User: A tryptophan on a loop rich in acidic residues marks this site on a CDI immunity protein domain-containing protein from Bacillaceae. How does an 83-residue minibinder meet it?

The target, possibly one domain of the protein: MQNRQDDYQLIIDGFKKSGRTKSFVTAVLARFAVDYDFLKILNGFYNENVLRRDTIGVIYSDEYDEYDEGYFGEDRVLFYFGVDEDWYDILTYDELCEYLQVVCEIYADIHEDKAKEVYEYMDKIKKKYGVM

The starting binder: GMTFREILRRIQRRVIEEVLERARAEGVKLDRRDLAALVNEIVFFSPGDVAERLRELAEEEGFEEGERFLERLALRVLEEQAQ

Model: That tryptophan, the target's W87, lies against Q12 and I16 of binder helix 1 and A36 and N40 of helix 2. Helix 1 also sets arginines along the target's loop around V83 and D84, while helix 2 covers the target's F24 and F81 and reaches its R31. All structures and binding effects here are computed, and none of these binders has been made or measured.

User: What does the first trial, R33D, do?

Model: Binder R33, in helix 2, rests on the target's F24, hydrogen-bonds to its Y88 backbone and forms a salt bridge with its D89. The swap comes out ahead in the prediction and becomes the running best. D33 keeps the F24 contact but sits near the like charge of D89, so the contacts don't explain the gain.

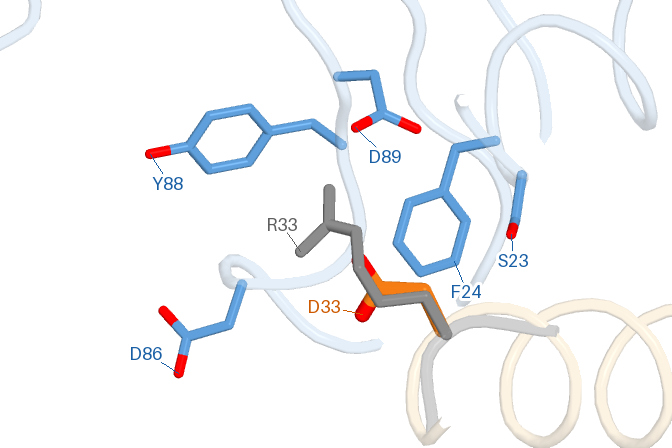
R33D is shown with the old side chain gray, the new one orange, and target S23, F24, D86, Y88 and D89 blue. In every panel, a dashed line is a polar contact in that particular model; the discussion ignores those that don't recur across predictions.

User: And D33P at the same position?

Model: Replacing that aspartate beside the target's F24 and D89 brings a large predicted loss, so D33 stays. Proline still touches F24 and removes the repulsion, which suggests that the cost lies in its rigid backbone disturbing helix 2.

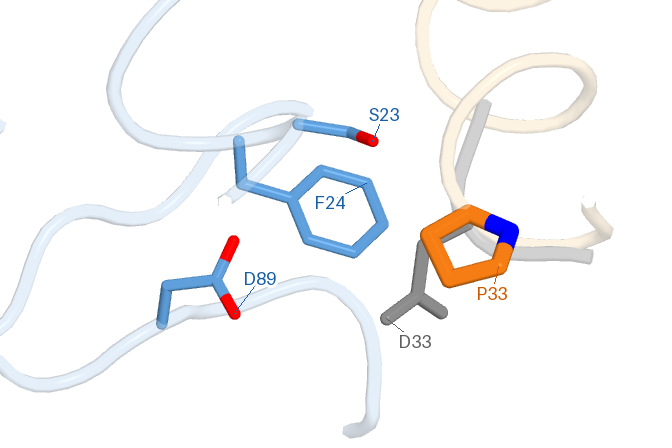
D33P is shown beside target S23, F24 and D89.

User: What about Q12W/R13H/F45Y?

Model: In the running best, Q12 lies on the target's W87, R13 pairs with its D84 and E85, and F45 in helix 2 contacts its R31, I56 and F81. Predicted binding is much weaker, and the set is dropped. W12 touches target V83 and W87, H13 trades the salt bridges for a hydrogen bond to D84, and Y45 keeps R31 and F81. Losing the charge pairs may matter, but this trial cannot separate the swaps.

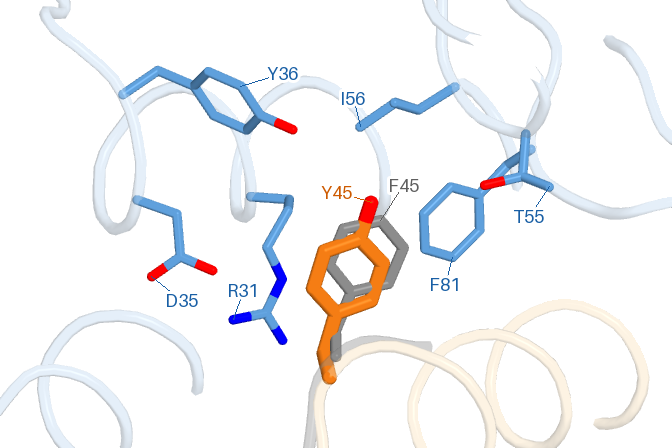
F45Y is shown among target R31, D35, I56 and F81.

User: How does N40M fare?

Model: Binder N40, in helix 2, sits against the target's F81 and G82. The variant is a far poorer predicted binder. Methionine keeps both contacts and adds target W87, but binder A37 loses touch with target F24. The longer side chain may keep the helix from seating closely.

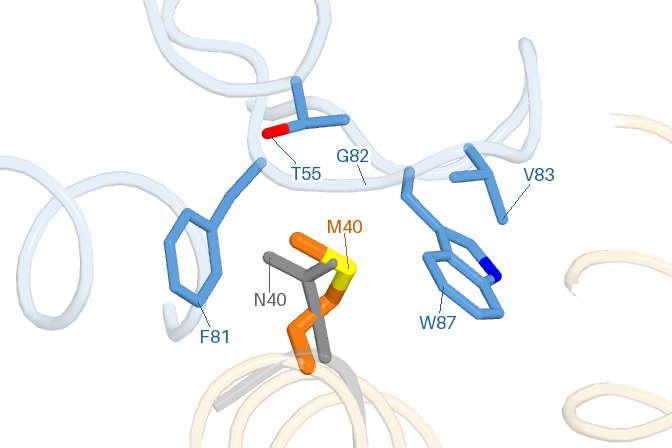
N40M is shown with target F81, G82 and W87.

User: What happens with Q81M in the binder?

Model: This glutamine in helix 4 only grazes the target's Q9. The swap is predicted to be very damaging, and the binder has no reliable placement on the target. So faint a contact doesn't account for the result.

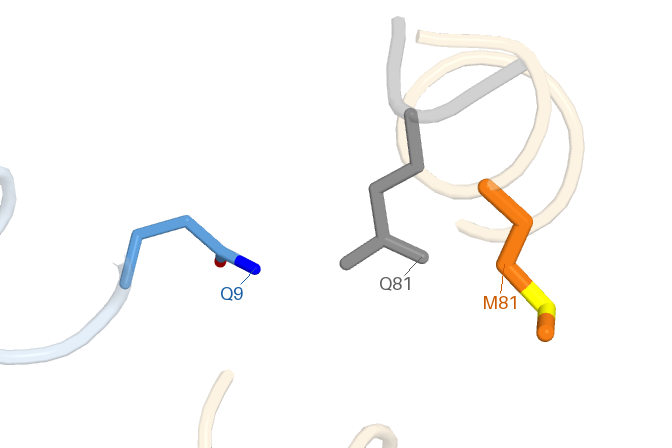
Q81M is laid onto the earlier pose near target Q9.

User: And R13P?

Model: Binder R13 forms salt bridges from helix 1 to the target's D84 and E85. Proline comes out far behind in the prediction, with no dependable binding arrangement. It removes the positive charge and a backbone hydrogen bond within the helix, and either could be responsible.

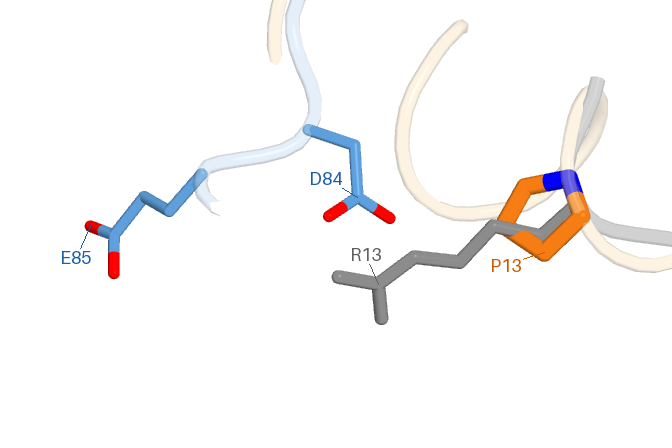
R13P is shown next to target D84 and E85.

User: What does A37M do?

Model: Binder A37 points its methyl group from helix 2 at the target's F24 and F81. Predicted binding is far weaker with methionine, and its position on the target is uncertain. The space by those rings probably cannot take a long side chain.

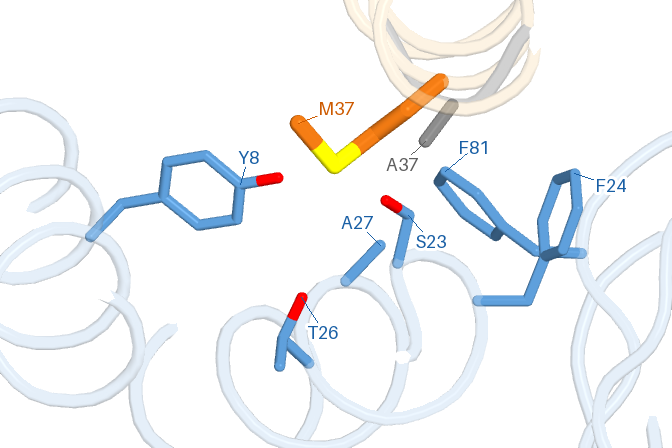
A37M is shown among target S23, F24, A27 and F81.

User: And A37W?

Model: This replaces the same alanine against the target's F24 and F81, and it is another large predicted loss. No convincing complex emerges. Aromatic rings can stack well, but only with room, which tryptophan likely lacks here.

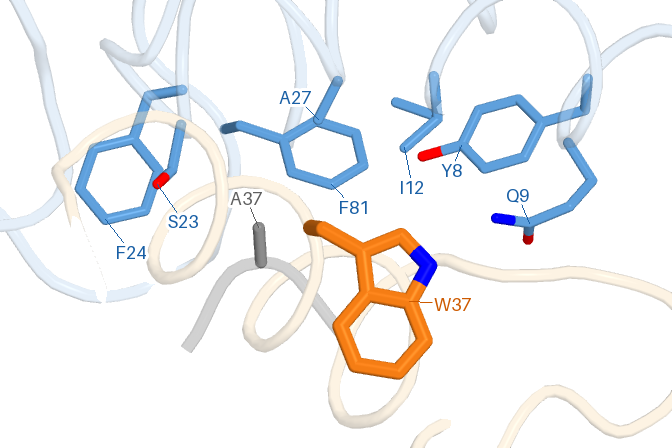
A37W is laid onto the earlier pose with target Y8, F24, A27 and F81.

User: What about R5G/L8V/R9E?

Model: All are in binder helix 1. R5 lies on the target's V83 and hydrogen-bonds to the backbone of its D54 and V83. L8 brushes V83, while R9 contacts V83 and D84 and pairs with target E85. The combination is predicted to be highly damaging and leaves the docking unresolved. Glutamate may be repelled by the acidic loop, and glycine and valine may loosen the helix, though no swap is isolated.

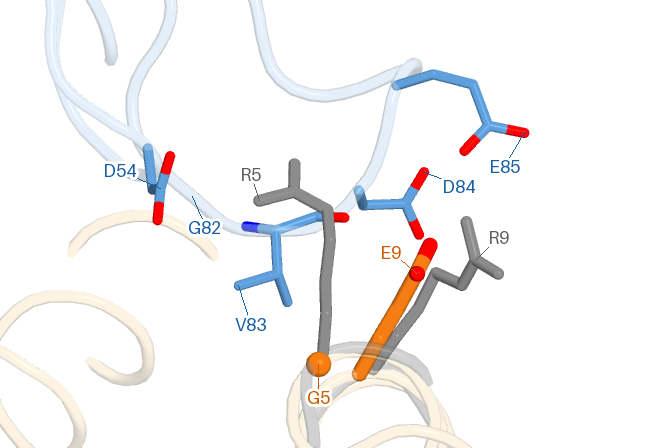
R9E and R5G are laid onto the earlier pose near target D54, V83, D84 and E85.

User: How does Q12W do alone?

Model: Binder Q12 rests against the target's W87. Tryptophan makes a much poorer predicted binder, with no trustworthy placement, perhaps because its bulk crowds the loop. It could therefore have contributed to the loss with Q12W/R13H/F45Y.

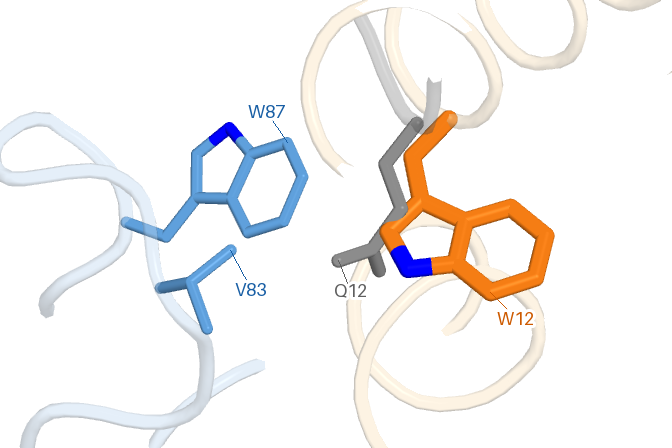
Q12W is laid onto the earlier pose beside target V83 and W87.

User: And R9I?

Model: Binder R9 runs along the target's V83 and D84 to a salt bridge with its E85. Isoleucine falls far behind in the prediction, and its contacts cannot be read reliably. Both replacements of R9 remove a long, positive side chain, which this acidic loop plausibly prefers.

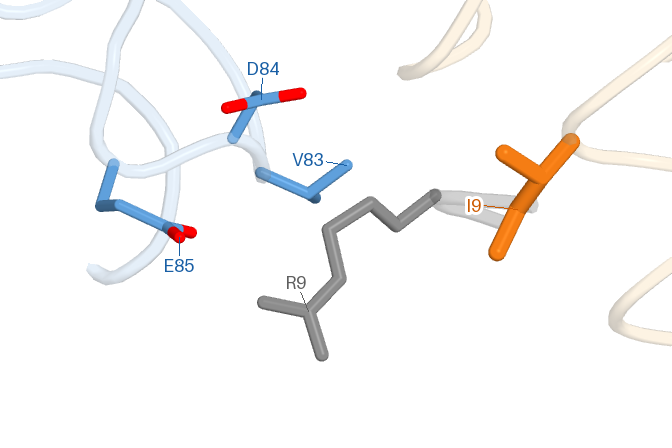
R9I is laid onto the earlier pose by target V83, D84 and E85.

User: What comes of D31E/A37G/N40M?

Model: Binder D31, in a loop, skims the target's S23, while A37 meets its F24 and F81, and N40 its F81 and G82. The predicted loss is large, with no settled pose, so the running best still carries only R33D. N40M is already costly alone, and glycine may further reduce packing and helix stability.

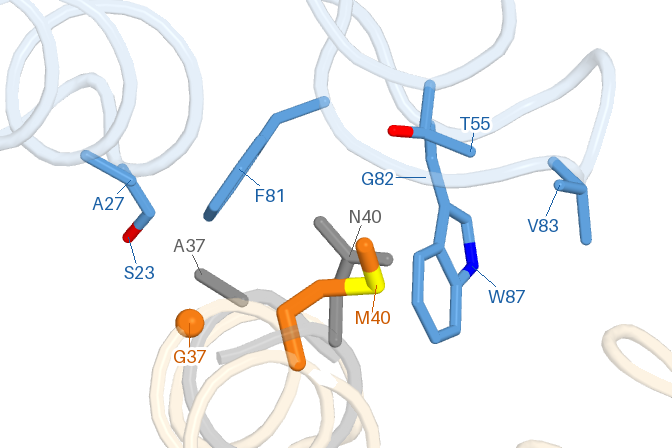
N40M and A37G are shown with target S23, A27, F81, G82 and W87.

User: What does F45L do?

Model: Binder F45 lies against the target's R31, I56 and F81. With leucine, predicted binding is much weaker. L45 keeps R31 and F81, but the binder shifts and its A37 comes away from F81. A broad, flat ring may be needed to hold helix 2 in position.

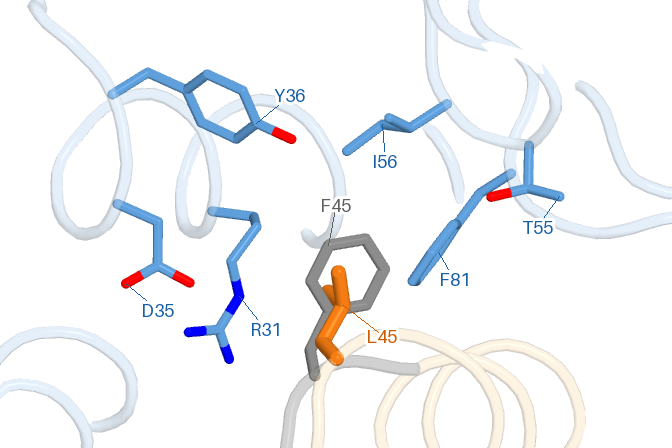
F45L is shown among target R31, I56 and F81.

User: And R5K?

Model: Binder R5 leans on the target's V83 and hydrogen-bonds to the backbone of its D54 and V83. The swap is predicted to be tolerated, with about no change, and the running best stays. Lysine keeps the V83 contact and forms a salt bridge with D54, which may offset the lost backbone bonds.

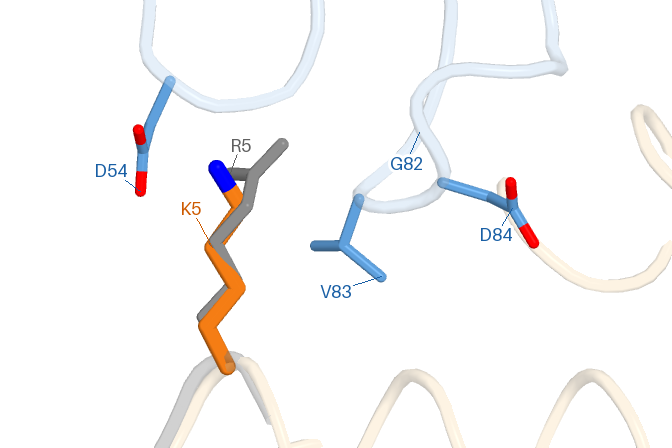
R5K is shown near target D54, G82, V83 and D84.

User: What about F45Y alone?

Model: This adds a hydroxyl to the binder ring that contacts the target's R31, I56 and F81. It is a predicted gain and joins R33D in the running best. Y45 touches R31 and F81 and, like leucine, gives up I56, so the ring seems to matter more than that contact. The hydroxyl may suit the polar surroundings, though no new hydrogen bond appears. The earlier loss with Q12W/R13H/F45Y thus hides a swap that is favorable alone.

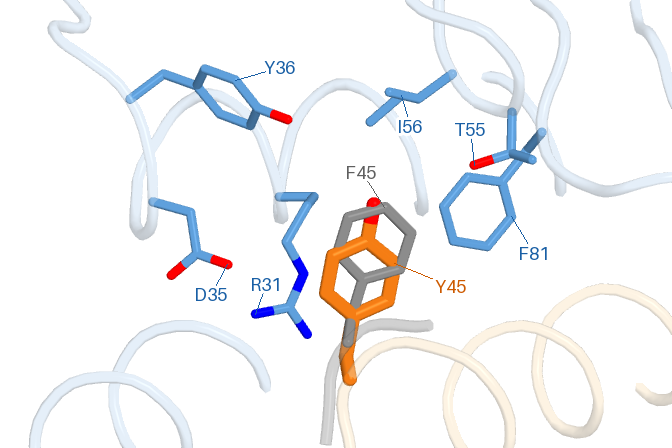
F45Y is shown with target R31, D35, Y36, I56 and F81.

User: How does R5K/A37V/E41N fare?

Model: In the running best, R5 pairs with the target's D54 and both touches and hydrogen-bonds to its V83. A37 meets the target's F24 and F81, and E41, also in helix 2, hydrogen-bonds to its Y8 and forms a salt bridge with its R31. The set is predicted to be advantageous and is carried forward.

K5 holds target D54 and V83. V37 adds target S23 and A27 to the alanine's contacts, and N41 hydrogen-bonds to Y8 and R31 while touching F81. Binder D34 loses its backbone hydrogen bond to S23. Compact valine may fill a space that methionine and tryptophan overfill, and asparagine may keep its polar partners with a shorter reach. R5K alone is neutral in the earlier design, which points to the other swaps, but neither can be credited separately.

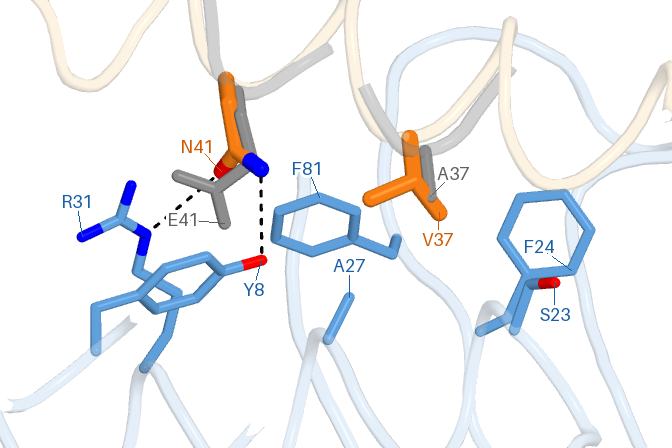
A37V and E41N are shown with target Y8, S23, F24, A27, R31 and F81.

User: Which design is best overall?

Model: The one carrying R5K/R33D/A37V/E41N/F45Y is a far better predicted binder than the start, and its interface is modelled with confidence.

Its sequence is: GMTFKEILRRIQRRVIEEVLERARAEGVKLDRDDLAVLVNNIVFYSPGDVAERLRELAEEEGFEEGERFLERLALRVLEEQAQ

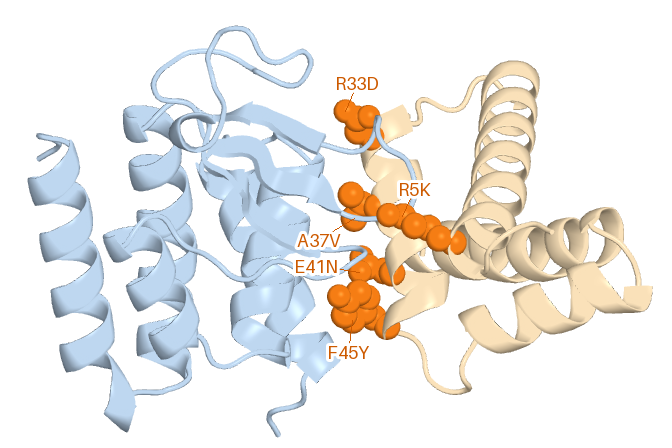
The whole final complex shows the target in pale blue, the binder in pale orange and the side chains that differ from the start as orange spheres.

User: What does this target want from a binder?

Model: On binder helix 1, the predictions favor positive side chains facing the target's acidic loops: lysine or arginine at 5, and arginine at 9 and 13. Binder Q12, I16 and A36 surround the target's W87, and F44 covers its T55 and V83, though of these only Q12 is varied.

On helix 2, they favor aspartate at 33, a compact hydrophobic residue at 37 against the target's F24 and F81, asparagine at 40, and an aromatic ring at 45, preferably tyrosine. Position 41 supplies a polar partner for the target's Y8 and R31, with N41 and V37 supported only as part of a set.

They disfavor proline at binder positions 13 and 33, long or bulky replacements at 12, 37 and 40, leucine at 45, methionine at 81, and stripping positive charge from helix 1.